User: Which surface does this nanobody cover on its target, a DUF2624 domain-containing protein?

Target: MNEFTKRIMMNKLKELTAKEVLEYSQKFHLTISKTQAQAITNHLKNSKFDPTISEDRVKMFKKLAKITDMETANACQQLFQKLIKEYRIEHYFH

Starting nanobody: QWQLVESGGGLVQAGGSLRLSCTASGFTLSNYIMGWYRQTAGNEREWVAFIFRRGTTDYADSVKGRFTISRDNAKNTVYLQMNSLKPEDTAVYYCATLLDYGLSFNVDVAYWGQGTPVTVSS

Predicted structure:
């Protein structure tokens, strides 16, 4: 993935809303509460990481778990896996 | 029909400032990712700055801290405030509308403006 596409991806993640997270959770049959959705989006807005690098993603999920709980971090990870499959973009993530 | 019209280019001394404007007609620019690009003779257009639909901004490393992209939705206009200008900022500056495809993260430039030339003298 080139640097231009990574910048687009990070900025789109920073603009992701709790309402959109809830809409995706319903689409993917994931149980995500409004509070969890708000925590996920707030964390994405405040994080600097390269989502295509596995080590960076792991650090991001671990920090989310410390700020909230393991259930919220697991929900975020499941949502991530469903989204990359839905949009057929798994090949950008290592 | 969709149009982008840039203005505000010109000649400025190094260290000076310039504000570019890009006014959209035929569409509401806040519904799209808007960008500024620049091009020097013999080179490809290079990305300078983006403003995303909800107002998030990003900048090329070469201009970060010196340039600011902003938007006035009432005027359907995007701006590029260029401070601390250097001779290497000399280029034709283009406003662009980007189409995006949700979370696919692929984007295409749908429309280009005609460009506004900026010359920074030493």
């Amino acid at each position: 993935m080139n640097e231009f596409t990574k910048r687009i991806m990070m900025n789109k993640l920073k603009e992701l809303t709790a309402k959109e997270v809830l809409e995706y959770s319903q689409k993917f049959h994931l149980t995500i509460s409004k509070t969890q959705a708000q925590a996920i989006t707030n964390h994405l807005k405040n994080s600097k990481f390269d989502p295509t690098i596995s080590e960076d993603r792991v650090k991001m999920f671990k920090k989310l778990a410390k700020i909230t709980d393991m259930e919220t971090a697991n929900a975020c990870q499941q949502l991530f896996q469903k989204l990359i499959k839905e949009y057929r973009i798994e090949h950008y993530f290592h | 029909q969709w149009q982008l019209v840039e203005s505000g280019g010109g000649l400025v001394q190094a260290g000076g400032s310039l504000r570019l404007s890009c006014t959209a007609s035929g569409f509401t620019l806040s519904n799209y990712i808007m960008g500024w690009y620049r091009q020097t003779a013999g080179n490809e257009r290079e990305w300078v700055a983006f403003i995303f639909r909800r107002g998030t901004t990003d900048y090329a490393d070469s201009v970060k801290g010196r340039f600011t992209i902003s938007r006035d939705n009432a005027k359907n206009t995007v701006y590029l405030q260029m401070n601390s200008l250097k001779p290497e900022d000399t280029a034709v500056y283009y406003c662009a509308t980007l189409l995006d495809y949700g979370l696919s993260f692929n984007v295409d430039v749908a429309y280009w403006g005609q460009g506004t030339p900026v010359t920074v003298s030493s």

Expert: It covers a mostly helical patch. Target F4, I8, M9, L83, Y87 and I89 offer hydrophobic surface, while R7, N11, K12, E15 and E20 offer polar or charged partners. Numbering is sequential along each chain, without an antibody scheme. All structures and outcomes here are computed by comparing predicted interfaces, not measured.

User: Would M34N/G102P make the binder better?

Expert: Probably not; it looks unchanged, so the start remains the current lead. Position 34 makes no consistent contact either way. In CDR3, proline gives up glycine's backbone hydrogen bond to target K12, but binder Y101 gains one, which may compensate.

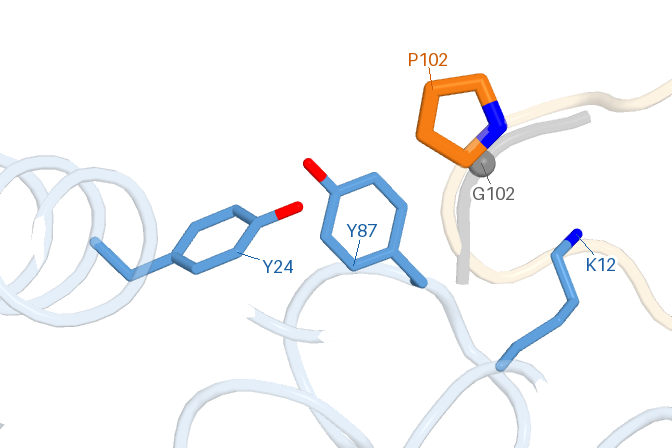
G102P with target K12, Y24 and Y87; old side chains are gray, new ones orange and target residues blue. Here and below, any dashes link polar atoms that lie close in one sampled model; only those that persist from model to model count as bonds in the text.

User: How does Y101R change affinity?

Expert: It is predicted to raise it, and the edit is kept. Both CDR3 side chains only graze target K12, and binder F105 stops resting against that lysine, so the contacts don't explain the gain.

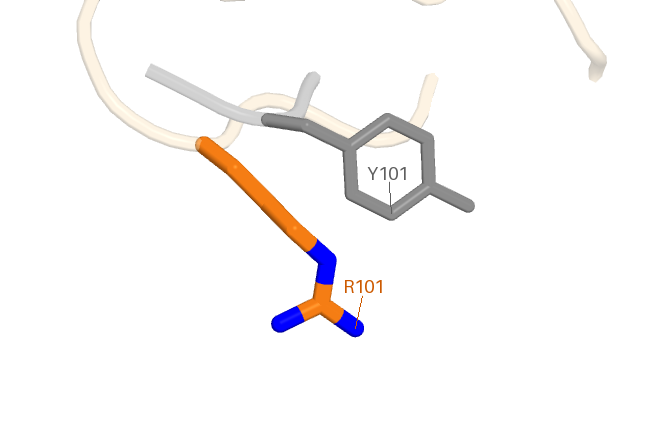
Y101R, with no target residue close enough to draw.

User: I need a binder at least as good as the current lead. Does R54T/G55M clear that bar?

Expert: No, it is predicted to fall far short. Both original CDR2 residues hydrogen-bond to target E15 through their backbones, and R54 forms a salt bridge with target E20. The variant cannot be placed reliably, and neither edit can be blamed alone.

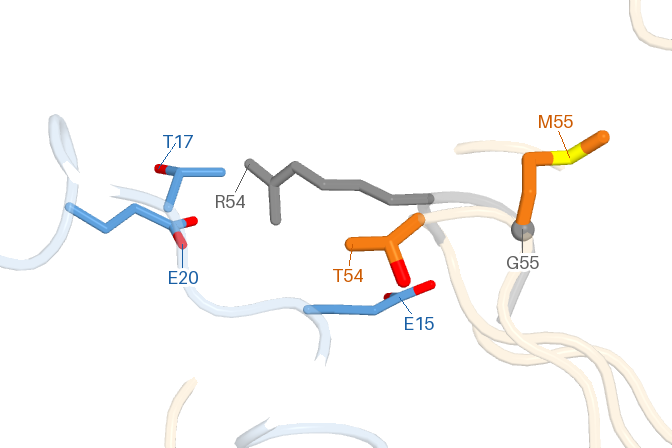
R54T/G55M laid onto the earlier pose, with target E15, T17 and E20.

User: Would R53P/N106I improve the binder?

Expert: Probably not; it looks far worse, with no dependable binding geometry. In the current lead, R53 bonds to target E15 through its backbone and pairs with E20, while binder N106 has no stable partner. Proline lacks both the amide hydrogen and the charge, a plausible cause.

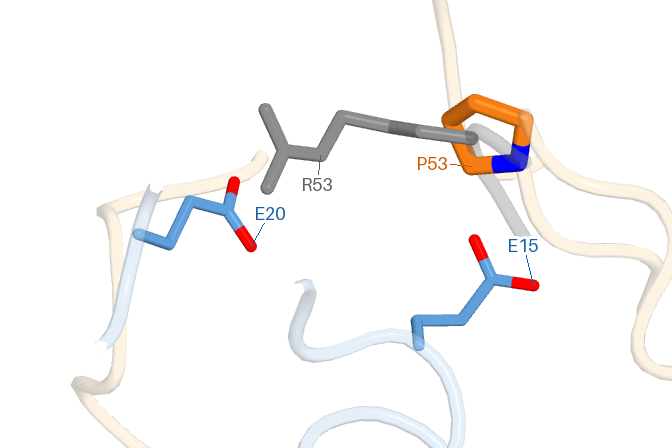
R53P with target E15 and E20.

User: What does R54K/D100T do to affinity?

Expert: Predicted affinity drops sharply. The edits alter two salt-bridging residues, R54 opposite target E20 and D100 opposite target K12. Lysine keeps its position's charge and threonine does not, but the variant's placement is too uncertain to show what survives.

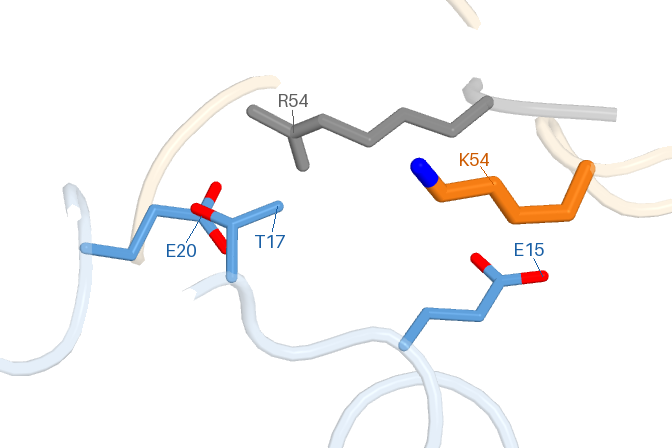
R54K with target E15, T17 and E20.

User: Does L99E/F105P at least match the current lead?

Expert: Yes, it is predicted to surpass it by far, and both edits carry forward. Position 99 has no regular contact before or after. P105 keeps phenylalanine's packing against target M9 and I89 and adds T5, while binder N106 gains a hydrogen bond to target Y92. Proline may shape the loop favorably, though this step doesn't isolate it. The gain comes despite losing the salt bridge from binder D100 to target K12.

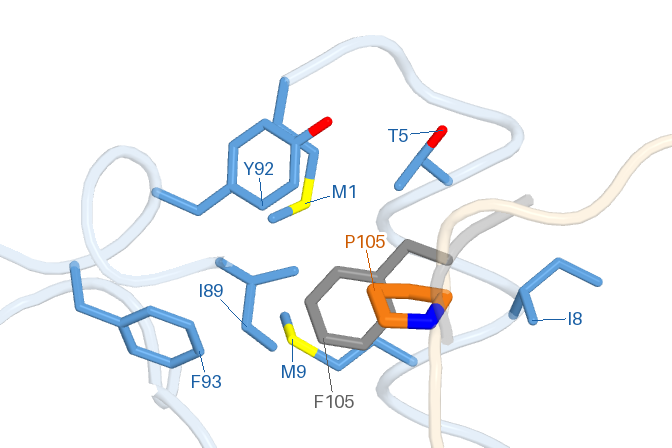
F105P with target residues including T5, M9, I89 and Y92.

User: Would R101N/N106D make a better binder?

Expert: Probably, yes, and it becomes the current lead. Position 101 still only brushes target K12 and Y87. D106 keeps the hydrogen bond to target Y92, and both it and binder P105 now lie against that tyrosine. A snugger fit may be the reason, though either edit could contribute.

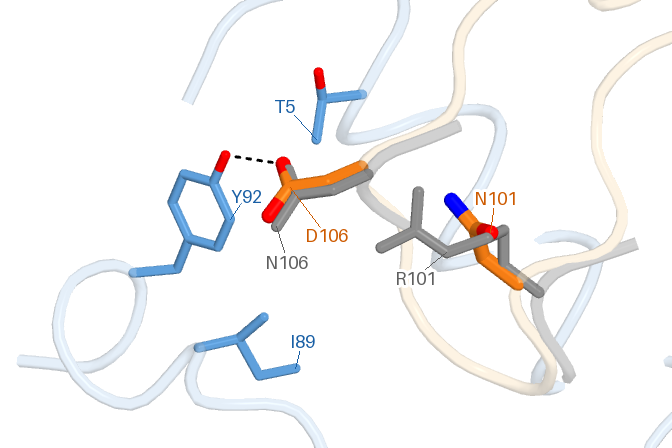
R101N/N106D with target T5, I89 and Y92.

User: How does T57I affect affinity?

Expert: Predicted affinity stays about the same, and the edit is not kept. Either side chain scarcely reaches target N11, so swapping a hydroxyl for hydrocarbon seems to matter little.

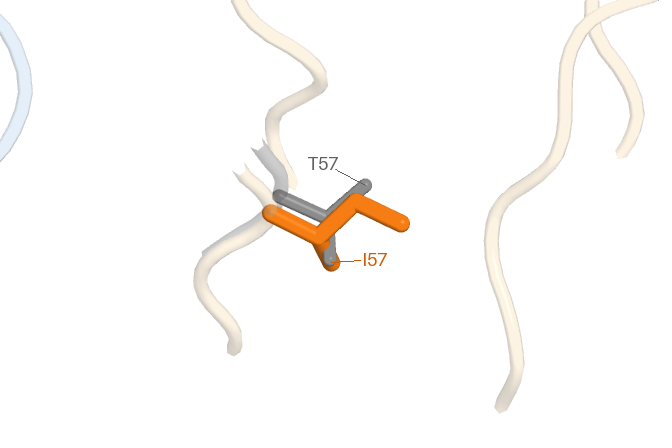
T57I, with no target residue near enough to show.

User: Is F50W/P105W as good as the current lead?

Expert: No, it is predicted to fall well below. W50 extends from target F4 to R7 and I8, while W105 trades target T5 and Y92 for L13. Binder D61 loses its salt bridge to target R7, and binder L103 its backbone bond to target Y87. The bulky rings may displace their neighbors.

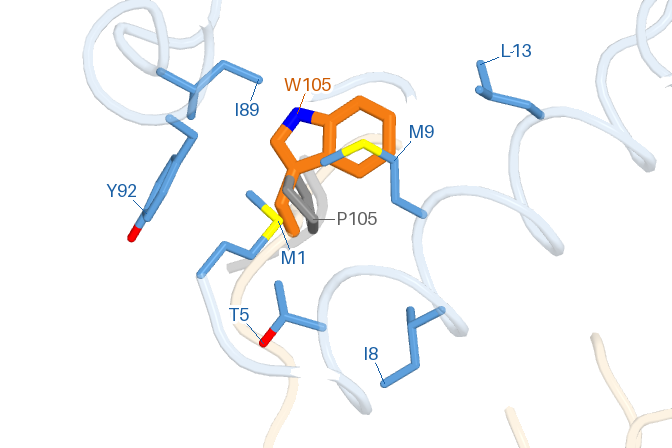
P105W with target residues including T5, M9, L13, I89 and Y92.

User: Would R54L/G102V help?

Expert: Probably not; it looks much worse. Leucine keeps the backbone bond to target E15 but loses T17 and cannot pair with E20. V102 exchanges glycine's backbone bond to target K12 for glancing contacts. Either polar loss could matter.

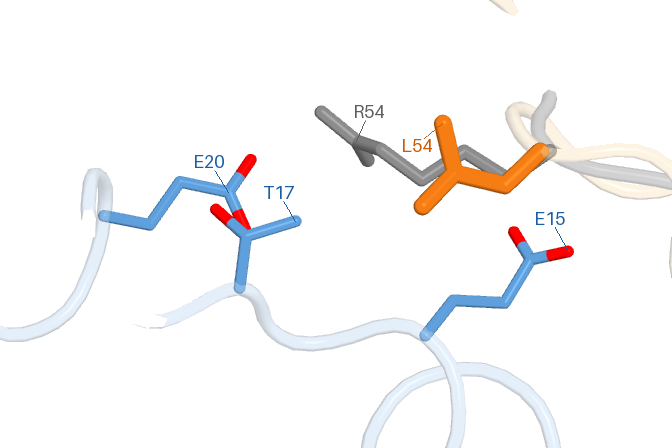
R54L with target E15, T17 and E20.

User: How does F52Q change affinity?

Expert: It is predicted to lower it. The CDR2 phenylalanine lies against target I8 and N11; glutamine replaces the I8 packing with a hydrogen bond to that residue's backbone. Binder R53 also loses its backbone bond to target E15. The new bond apparently doesn't repay these losses.

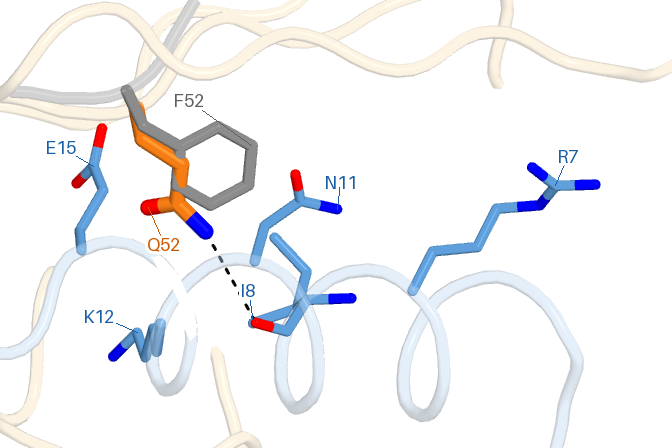
F52Q with target residues including I8, N11 and E15.

User: Does D58E hold up against the current lead?

Expert: No, the prediction puts it behind. Glutamate keeps the salt bridge to target R7 and the hydrogen bond to N11, but framework W47 comes off R7, and binder L103 loses its bond to target Y87. The extra methylene may shift how the binder sits.

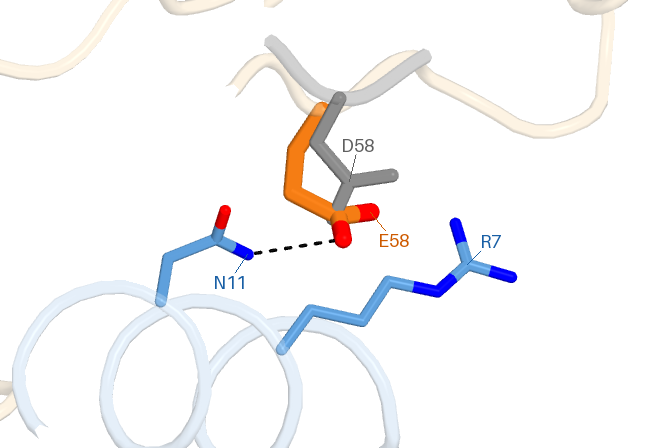
D58E with target R7 and N11.

User: Would Y59Q be an improvement?

Expert: Probably not; it looks unchanged, and the current lead stays. This position bonds to target R7 through its backbone, which glutamine supplies just as tyrosine does.

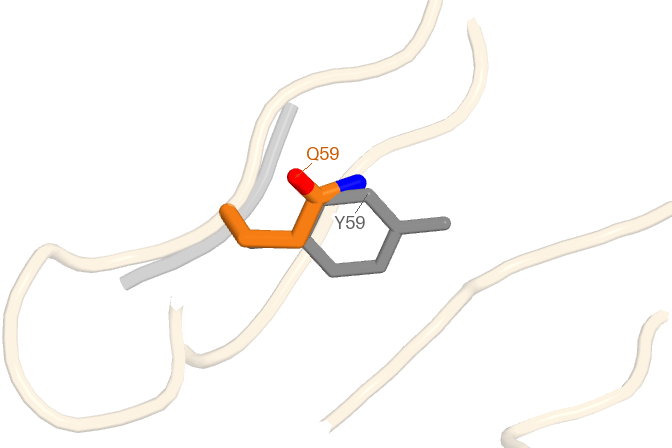
Y59Q, with no target residue within drawing range.

User: What happens to affinity with F50Y/D58Q?

Expert: It is predicted to stay level, so neither edit is adopted. Q58 still hydrogen-bonds to target N11 but loses the R7 salt bridge, and binder R54 loses its bridge to target E20. Binder Y50 and P105 gain packing against target I8, perhaps offsetting this.

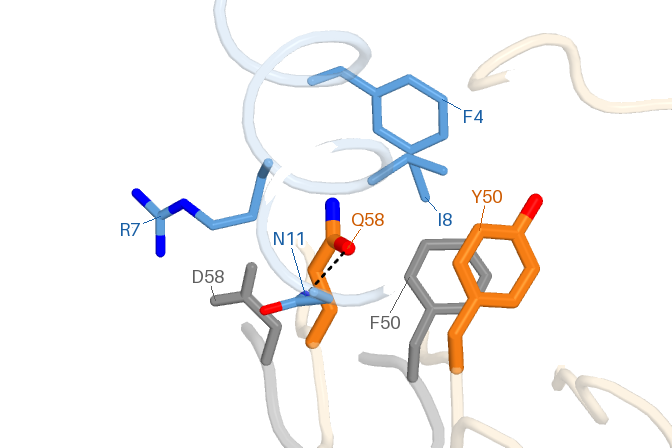
F50Y/D58Q with target F4, R7, I8 and N11.

User: Does R54Y/D106L reach the current lead's level?

Expert: No, it is expected to fall short. Tyrosine keeps contact with target E15 and T17 but has no charge for E20. Leucine cannot replace aspartate's hydrogen bond to target Y92 and hardly meets the ring. Binder L103 also loses contacts, so the cost may be spread out.

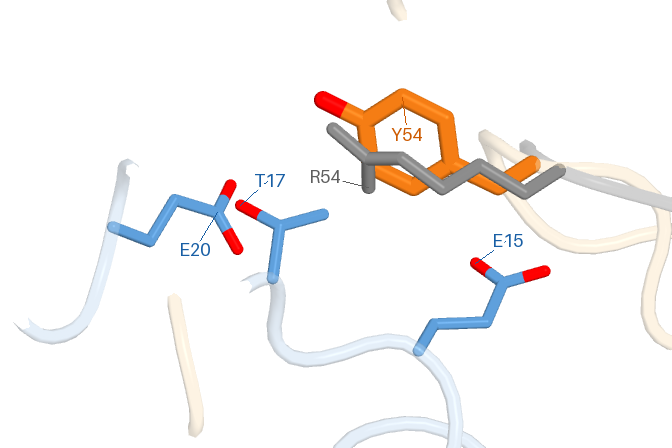
R54Y with target E15, T17 and E20.

User: Would F52Y/P105Y make the binder better?

Expert: Probably not; it looks far worse. Y52 adds a hydrogen bond to target N11, and Y105 retains proline's partners, but binder D106 loses both its bond and its packing with target Y92. The larger residue at 105 may push its neighbor away.

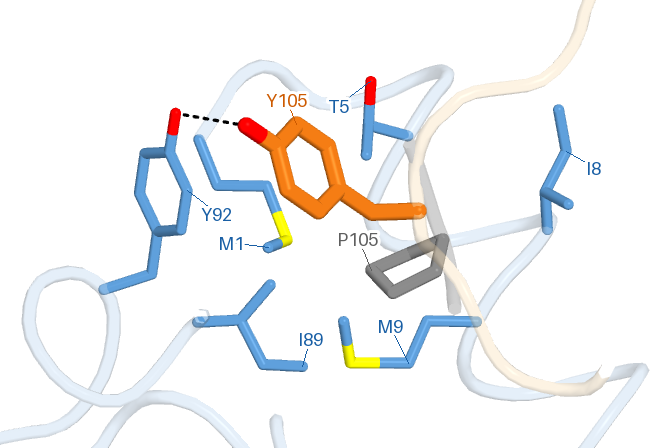
P105Y with target residues including T5, M9, I89 and Y92.

User: How does S104V alter affinity?

Expert: Modelled affinity falls steeply. Valine preserves serine's backbone bond to target K12 and its contact with Y87. However, binder L103 loses target L16 and its bond to Y87, suggesting that a branched side chain distorts this stretch of CDR3.

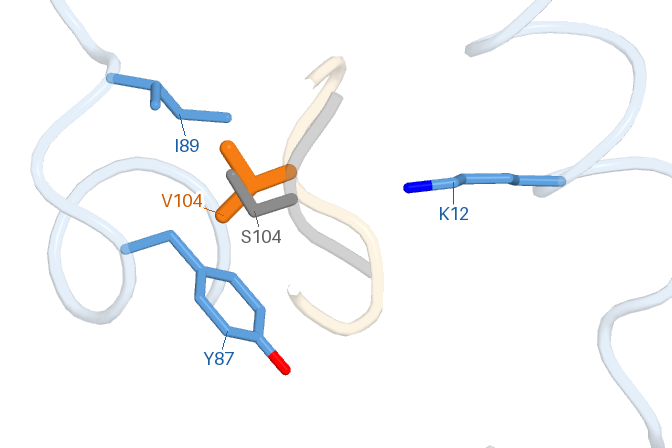
S104V with target K12, Y87 and I89.

User: Does L103W/P105S match the current lead?

Expert: No, it is predicted to be worse. L103 nestles among target L16, Y24, L83 and Y87. Tryptophan reaches target M9, K12 and L13 and hydrogen-bonds to Y24, but gives up L16 and the backbone bond to Y87. S105 retains only target Y92, and binder S104 and D106 lose hydrogen bonds. Either edit could be unsettling the loop.

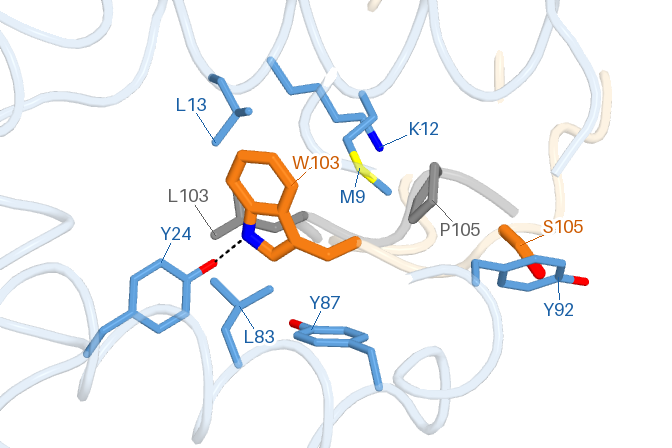
L103W/P105S with target residues including Y24, L83, Y87 and Y92.

User: Which design is best overall, and what does this target want?

Expert: The best carries L99E/Y101N/F105P/N106D, with position 101 passing through arginine. It is predicted to bind far better than the start, with a confidently modelled interface.

Final nanobody: QWQLVESGGGLVQAGGSLRLSCTASGFTLSNYIMGWYRQTAGNEREWVAFIFRRGTTDYADSVKGRFTISRDNAKNTVYLQMNSLKPEDTAVYYCATLEDNGLSPDVDVAYWGQGTPVTVSS

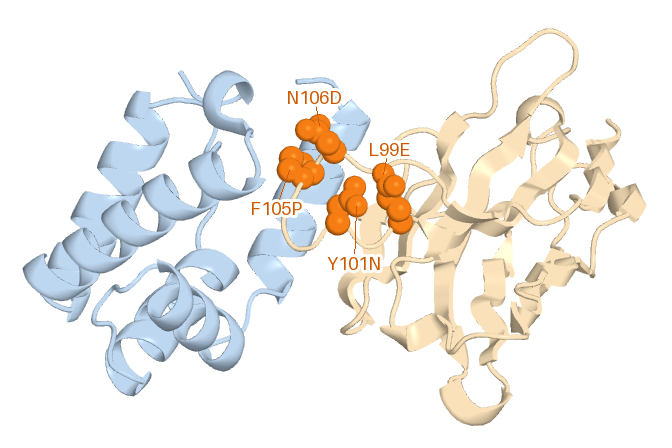
The final complex, with the target pale blue, the binder pale orange and side chains changed from the start as orange spheres.

In CDR2, the predictions favor backbone hydrogen bonds from positions 53 to 56 onto target E15, arginine at 54 near target E20, and phenylalanine at 52 against target I8. At 58, facing target R7 and N11, aspartate beats glutamate, though glutamine is tolerated alongside F50Y. Binder W47, F50 and V107 cover target F4.

In CDR3, they favor glycine at 102 and serine at 104 bonding to target K12 through their backbones, leucine at 103 in the hydrophobic patch around target Y87, and proline at 105 with aspartate at 106 against target Y92.

Binder positions 57 and 59 tolerate the edits tried. The predictions disfavor valine at 104, and also variants that replace R54 or put large aromatics at 103 or 105, although those changes always come paired with another edit. New contacts often fail to pay when neighboring residues lose theirs.